The binder covered a mostly β-strand surface of its target, an RNA-binding protein, where small hydrophobic side chains lay beside an arginine-rich stretch and the end of a helix.

Target sequence: MDDKIEKVRVDKWLWWTRFYKTRSLSAKMISSGVVRLNSRRVRKPSAEITIDDVLTLRHGKVVRVIKVLSLEEGRKSYDKAKKMYEDIEQIK

Starting design, a helical minibinder of 88 residues: SEAEELREMARLLTAYLKRKFRNHPRYRRHVERLERQLAAARTEEELDSIVDKLLAAYYRFLARFGGGDPEVYAREDAAGDDDDEELQ

Predicted starting complex, target first:
């Protein structure tokens, strides 16, 4: 009886969902402190996230507050990517 | 640089929160104080702290006025700074 919670690296997920163009940029933005997980600064790109986590992050010239809905692997089209999260707030 | 990214994030947050809190004078004054601290900030550590405080104000506001999920707005306690006592 294994009780495992699915988790993925935040740097991969941000790349999969097209918040950042490359995984390298995703890691750089995380290290710069502009990605927050449940309001706390994410210290390492290897930090893991799961369903229902809330991320606050810079995306271009806006700050997005989003809730994780899916951990499906792989870089998505924009239409599929936006189904992987819920937009809580867009700060312009 | 990391400081430049944090400064831009803080700038976006202050502009937005000044508008969002326009009818909430205590919240607006708190953000205006943070904006002044942002103008004086020189280090990544200072900028990171300012972003923390801006987001704390945002989440506290949502918990009071937004009716959102309490877990999303989990509060981080900040020792030694009385700014949070002015927000309701």
């Amino acid at each position: 009886m294994d009780d495992k919670i699915e988790k993925v690296r935040v740097d991969k997920w941000l790349w999969w969902t097209r918040f950042y163009k490359t995984r390298s940029l995703s890691a750089k933005m995380i290290s710069s402190g502009v990605v927050r997980l449940n309001s706390r600064r994410v210290r390492k790109p290897s930090a893991e996230i799961t369903i229902d986590d809330v991320l606050t992050l810079r995306h271009g010239k806006v700050v997005r507050v989003i809730k994780v809905l899916s951990l499906e692997e792989g870089r998505k089209s924009y239409d599929k990517a936006k189904k992987m999260y819920e937009d809580i707030e867009q700060i312009k | 640089s990391e400081a430049e990214e944090l400064r831009e994030m803080a700038r976006l947050l202050t502009a937005y929160l000044k508008r969002k809190f326009r009818n909430h004078p205590r919240y607006r004054r708190h953000v205006e104080r943070l904006e002044r601290q942002l103008a004086a900030a020189r280090t990544e550590e200072e900028l990171d702290s300012i972003v923390d405080k801006l987001l704390a104000a945002y989440y506290r506001f949502l918990a009071r006025f937004g009716g959102g999920d309490p877990e999303v707005y989990a509060r981080e306690d900040a020792a030694g700074d009385d700014d949070d006592e002015e927000l309701q």

All structures and binding changes came from a model's assessment of each interface, and none was measured. Each mutant was built on the best design so far, the template, and its swaps were kept only if it ranked higher.

The first mutant combined p.Arg19Gln and p.Ala74Met. In helix 1, Arg19 had hydrogen-bonded to the backbone of target Lys92, while Ala74 in helix 4 had no regular partner. The prediction: no change in binding. Neither new residue engaged the target steadily, so that hydrogen bond seemed dispensable.

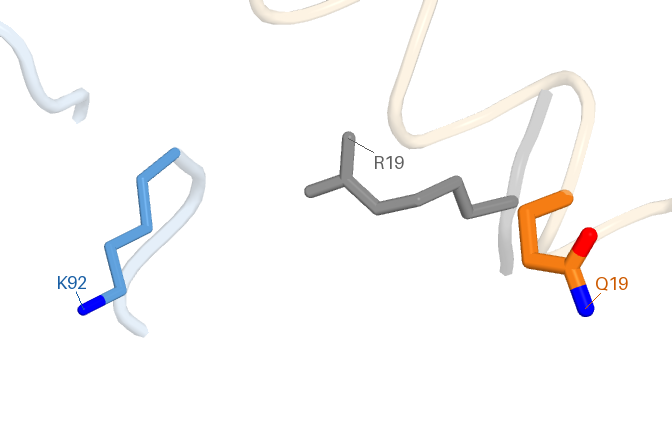
The p.Arg19Gln swap, with the old side chain gray, the new one orange and target Lys92 blue. Each close-up shows one of several predicted models, with close polar atoms joined by dashes; the text counts only contacts that most of the models share.

Next, p.Leu6His replaced a helix 1 leucine that rested on target Gly33. Per the model, it probably impaired recognition of the target. The mutant could not be placed reliably, but a polar ring may have fitted poorly against the glycine.

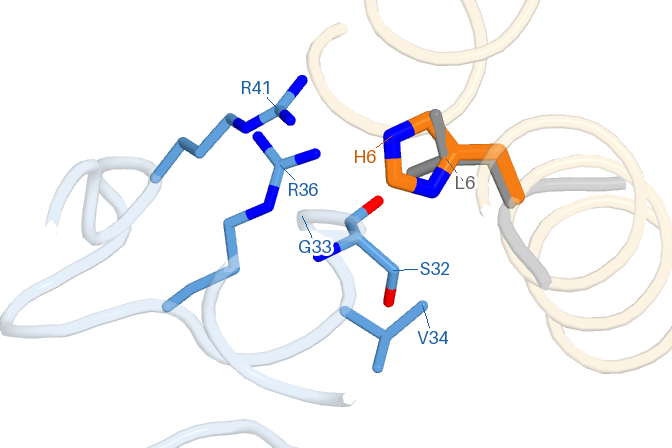
The p.Leu6His swap near target Ser32, Gly33 and Val34.

In helix 3, p.Asp48Gly replaced an aspartate salt-bridged to target Arg36 and Arg41. With it applied, predicted binding was reduced. Glycine only grazed Arg41, and binder Val51 came off Arg36. The missing charge was a likely cause, perhaps along with a more flexible helix.

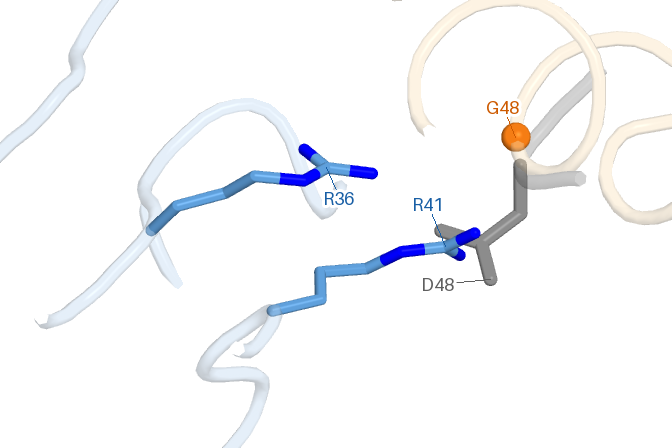
The p.Asp48Gly swap with target Arg36 and Arg41.

The leucine against target Gly33 was changed again in p.Leu6Tyr, and modelled binding dropped. Tyrosine hydrogen-bonded to target Arg41 and the Ser32 backbone, but binder Met9, Leu12 and Val72 lost packing on target valines. As with histidine, a rigid ring may have disturbed the fit.

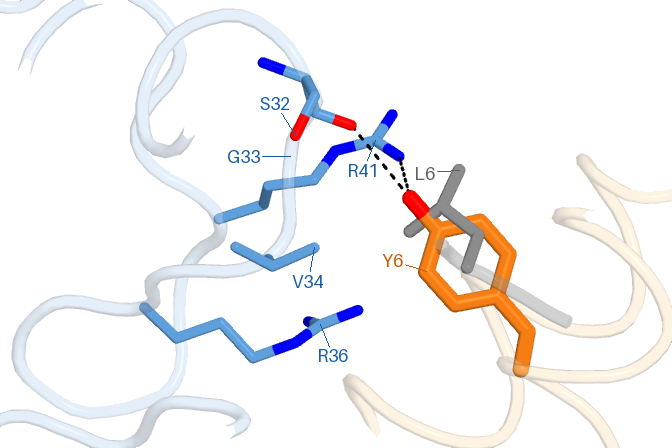
The p.Leu6Tyr swap near target Ser32, Gly33 and Arg41.

Helix 1 then received p.Glu2His and p.Met9Asp. Glu2 had touched target Ser32, and Met9 had lain across target Val34, Arg58 and Val63. Compared with the template, the pair produced far looser predicted binding. No dependable complex emerged. Burying a charge among valines was a plausible cost, though neither swap was tested alone.

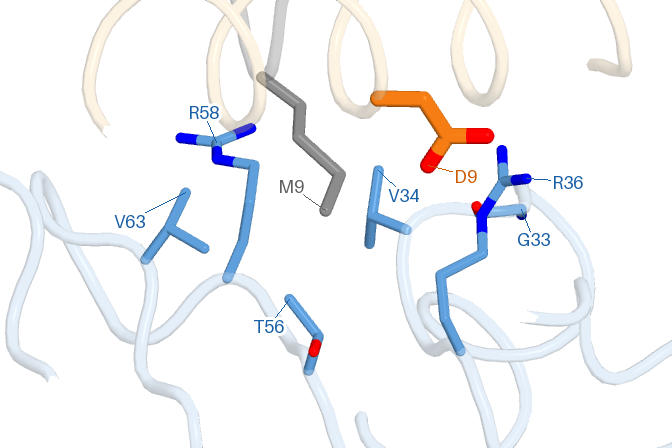
The p.Met9Asp swap among target Val34, Arg58 and Val63.

Another mutant carried p.Tyr16Phe and p.Asp69Gln. Tyr16 in helix 1 had leaned on target Glu89 and Ile91, hydrogen-bonding to the former, while Asp69, in a loop, had no lasting contact. The computed result: a better binder, which became the template. Phe16 kept the packing without the hydrogen bond, Gln69 reached target Lys67, and binder Lys20 formed a salt bridge with Glu89. Either swap could have been responsible.

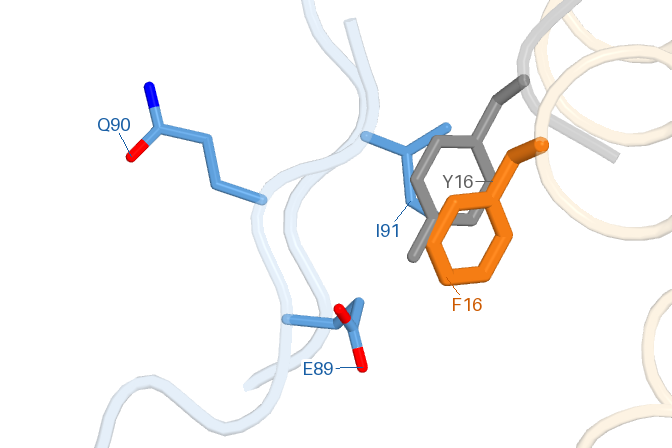
The p.Tyr16Phe swap beside target Glu89 and Ile91.

The swaps p.Leu12Phe, p.Asp52Asn and p.Tyr58Arg came together. Leu12 in helix 1 had touched target Val63. In helix 3, Asp52 had paired with target Arg36, and Tyr58 had covered target Val65 and hydrogen-bonded to Glu89. Per the model, recognition was probably severely impaired. Without a trustworthy structure, crowding, a lost salt bridge and a charge against valine all remained possible causes.

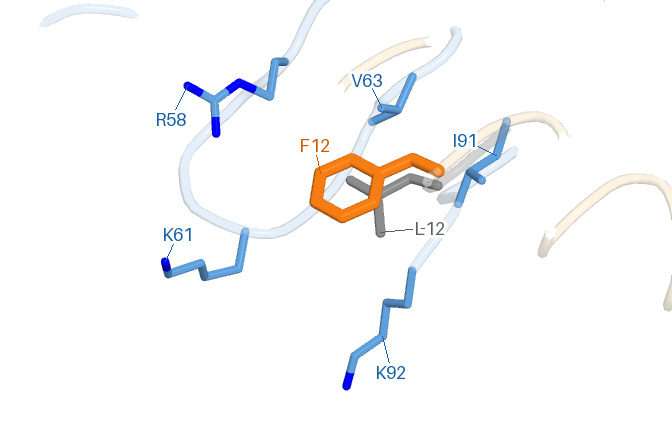
The p.Leu12Phe swap near target Val63 and Ile91.

On its own, p.Asp52Arg reversed the charge of the aspartate paired with target Arg36. With it applied, binding was predicted to be enhanced, and this mutant became the template. Arg52 lay against target Ser39 and Arg40, despite the latter's like charge. Binder Glu2 and Glu44 gained salt bridges to target Arg43, and Glu44 to Arg41, while helix 1 lost some packing. A shift in the binder's seating may explain what local chemistry did not.

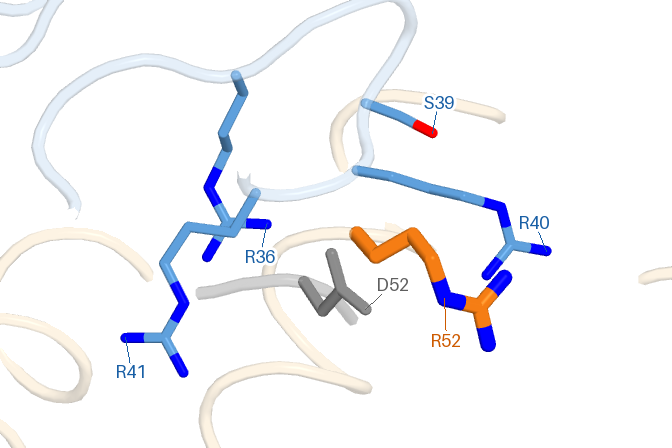
The p.Asp52Arg swap with target Arg36, Ser39 and Arg40.

Then came p.Glu2Val, p.Glu5Asn and p.Glu76Ala. Glu2 had bridged to target Arg41 and Arg43, Glu5 had brushed target Arg58, and Glu76 in helix 4 had no stable partner. Modelled binding rose, and all three were carried forward. Val2 met target Ser32, while Asn5 touched Val34 and hydrogen-bonded to Arg58 and the Ser32 backbone. Ala76 settled on target Asn38 and Val54, its backbone bonding to Ser39. Shorter, neutral side chains possibly let both helices approach more closely.

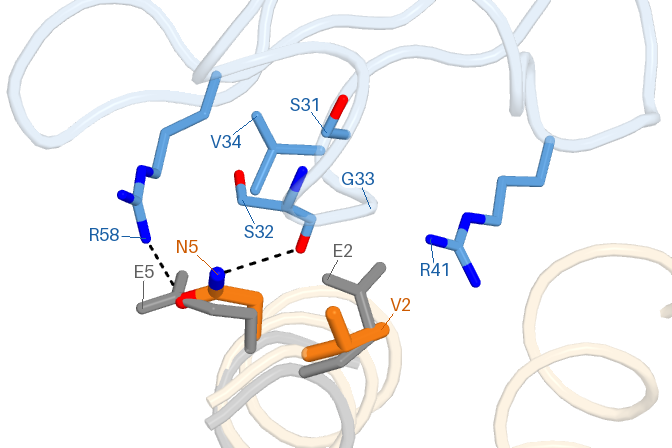
The p.Glu2Val and p.Glu5Asn swaps near target Ser32, Val34 and Arg58.

The pair p.Val2His and p.Leu55His altered the valine on target Ser32 and a helix 3 leucine spanning target Arg36, Ser39 and Thr56. Against the template, it produced much looser computed binding. His55 hydrogen-bonded to Thr56 but left Arg36, His2 made only glancing contacts, and binder Asn5 and Met9 slipped off target Val34. The new polar contacts apparently could not repay the lost packing.

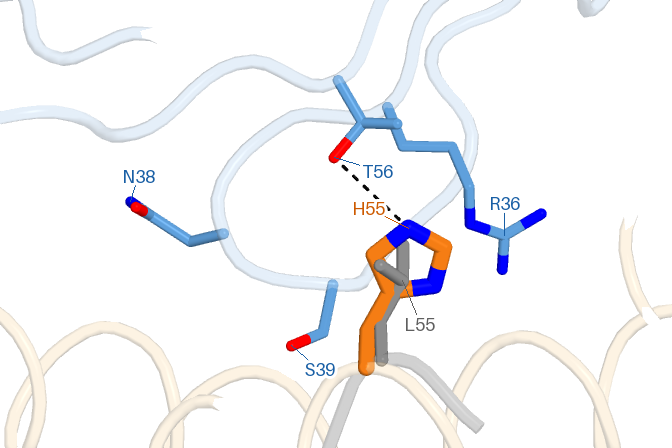
The p.Leu55His swap among target Arg36, Ser39 and Thr56.

The single swap p.Asp48Lys replaced an aspartate now salt-bridged to target Arg36 and Arg43, its backbone also bonded to Arg36. The prediction: a far worse binder. Its placement was uncertain, but repulsion between lysine and the arginines was the likely reason.

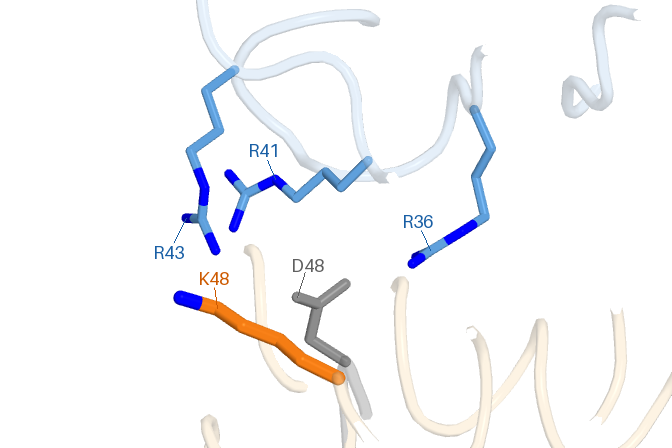
The p.Asp48Lys swap facing target Arg36, Arg41 and Arg43.

Next were p.Gln37Arg and p.Tyr59Phe. Gln37 in helix 2 had no steady contact. Tyr59 in helix 3 had touched target Asn38, Ser39 and Val54, hydrogen-bonding to Thr56 and the Asn38 backbone. Per the model, recognition was probably left intact. Arg37 found no partner, and Phe59 sat on target Ser39, Val54 and Val65, perhaps trading hydrogen bonds for hydrophobic contact.

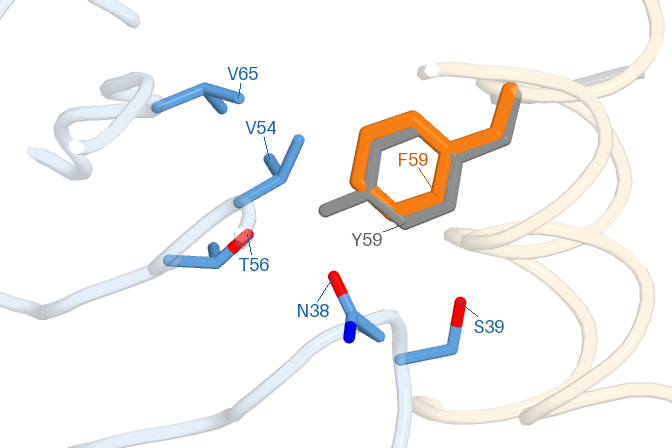
The p.Tyr59Phe swap near target Ser39, Val54 and Val65.

Alone, p.Tyr59Phe removed the hydroxyl that had bonded to target Asn38 and Thr56. With it applied, predicted binding was maintained, so the template kept tyrosine. The ring touched target Asn38, Val54 and Val65, again suggesting that the hydroxyl was optional.

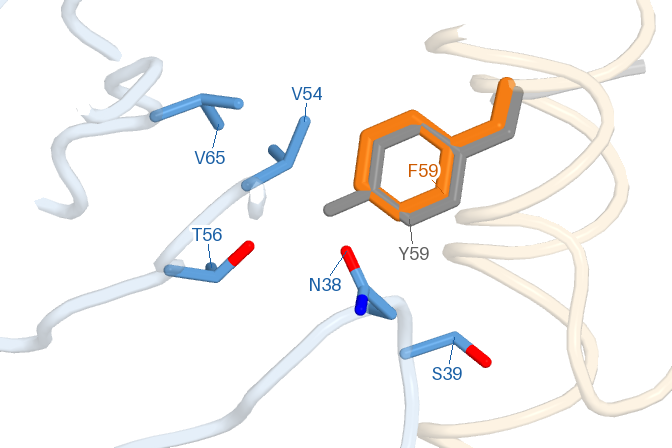
The p.Tyr59Phe swap with target Asn38, Val54, Thr56 and Val65.

Another mutant joined p.Asp48Val, p.Ala76Ile and p.Asp81Gln. Asp48 had held target Arg36 and Arg43, Ala76 had nestled against target Asn38 and Val54, and loop residue Asp81 had no regular partner. Computed binding dropped steeply. The model settled on no clear arrangement, but lost charge at position 48 and added bulk at 76 were both suspects.

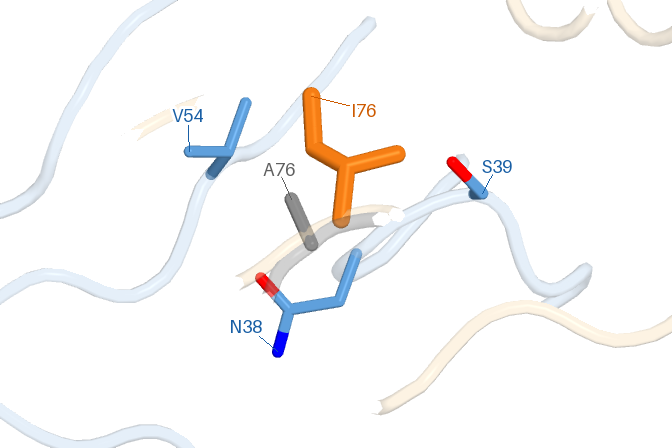
The p.Ala76Ile swap beside target Asn38, Ser39 and Val54.

The swaps p.Val2Thr and p.Asp48Trp changed the valine on target Ser32 and the aspartate between target Arg36 and Arg43. Relative to the template, they produced far looser predicted binding. New contacts could not be read with confidence. Threonine resembles valine in shape, so suspicion fell mainly on replacing the acid with a large neutral ring.

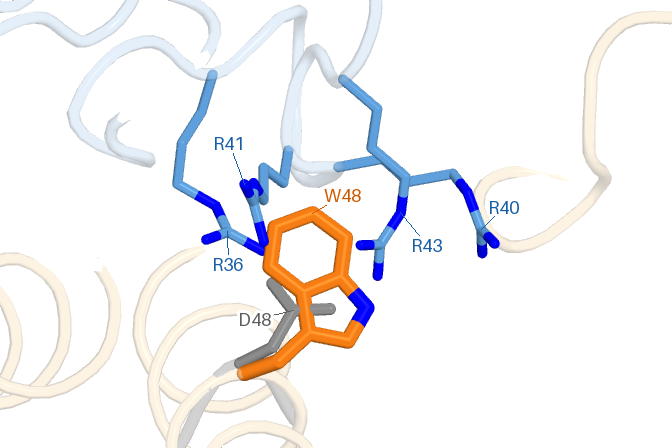
The p.Asp48Trp swap facing target Arg36, Arg41 and Arg43.

Then p.Tyr59Phe was paired with p.Asp77Ala. Tyr59 had bonded to target Asn38 and Thr56, and Asp77 in helix 4 had skimmed target Ser39. The modelled result: a better binder, adopted as the template. Phe59 lay on target Ser39, Val54 and Val65, while Ala77 still hardly reached Ser39. Since p.Tyr59Phe alone had been neutral, the gain seemed to need p.Asp77Ala, though the contacts did not show why.

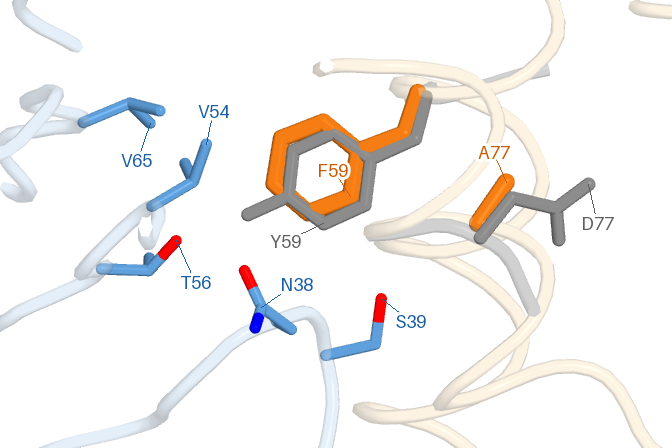
The p.Tyr59Phe and p.Asp77Ala swaps near target Ser39, Val54 and Val65.

The swaps p.Val2Glu, p.Asp48Tyr and p.Leu55Thr followed. On the target, Val2 had touched Ser32, Asp48 had bridged Arg36 and Arg43, and Leu55 had covered Arg36, Ser39 and Thr56. Per the model, recognition was probably greatly impaired. Glu2 paired with target Arg41, but Tyr48 merely rested on Arg36 and Arg41, and Thr55 scarcely reached the leucine's former partners. Losing the aspartate's salt bridges and the leucine's bulk likely outweighed the additions.

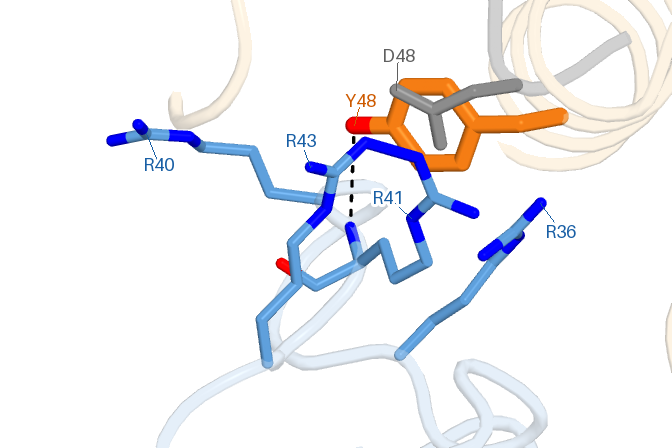
The p.Asp48Tyr swap with target Arg36, Arg41 and Arg43.

Tyrosines entered through p.Asn5Tyr and p.Ala76Tyr. Asn5 had engaged target Val34 and the Ser32 backbone, and Ala76 had met target Asn38, Ser39 and Val54. With both applied, expected binding was sharply reduced. Tyr5 hydrogen-bonded to the target backbone at Val34 and Arg58, and Tyr76 to target Asp52 and Asp53. However, the backbone bond to Ser39 disappeared and binder Val2 and Met9 lost earlier packing, suggesting that the rings displaced the binder.

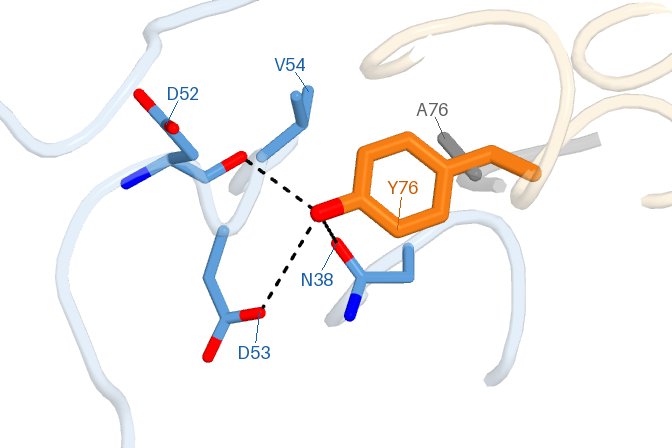
The p.Ala76Tyr swap near target Asn38, Asp52, Asp53 and Val54.

The best design overall was the template carrying p.Glu2Val, p.Glu5Asn, p.Tyr16Phe, p.Asp52Arg, p.Tyr59Phe, p.Asp69Gln, p.Glu76Ala and p.Asp77Ala. Its interface was confidently modelled, and its predicted binding ranked far above that of the start.

Final sequence: SVAENLREMARLLTAFLKRKFRNHPRYRRHVERLERQLAAARTEEELDSIVRKLLAAYFRFLARFGGGQPEVYARAAAAGDDDDEELQ

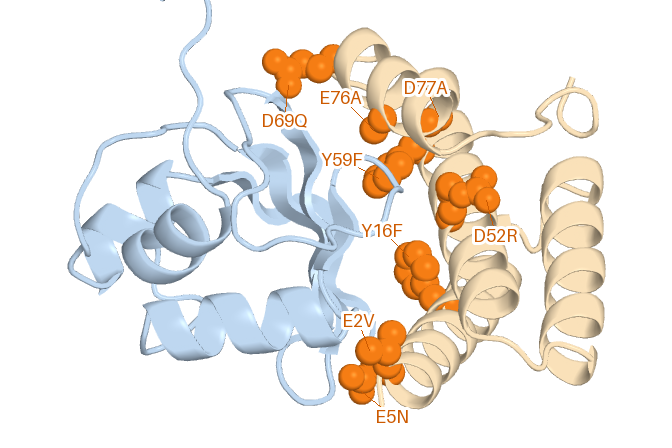
The whole final complex, with the target pale blue, the binder pale orange and side chains that differ from the start as orange spheres.

The predictions favored a binder that met the target's Arg36, Arg41 and Arg43 with acids, through Glu44 and especially Asp48, whose replacement always accompanied a loss. They favored hydrophobic side chains alongside: Met9 on target Val34, Leu55 on target Arg36 and Thr56, and aromatic rings at binder positions 16, 58 and 59 over target Ile91, Val65 and Val54. Hydroxyls at 16 and 59 were unnecessary. Compact, neutral residues suited binder positions 2, 5, 76 and 77, although that evidence came from combined swaps. Acid was not preferred everywhere, since arginine outranked aspartate at binder position 52.

The predictions argued against histidine or tyrosine at binder position 6 and against removing or reversing the charge at 48. Less certainly, they disfavored a charge at 9, polar residues at 55 and bulk at 5 or 76. Added hydrogen bonds did not rescue those mutants in which larger rings cost the binder its existing packing.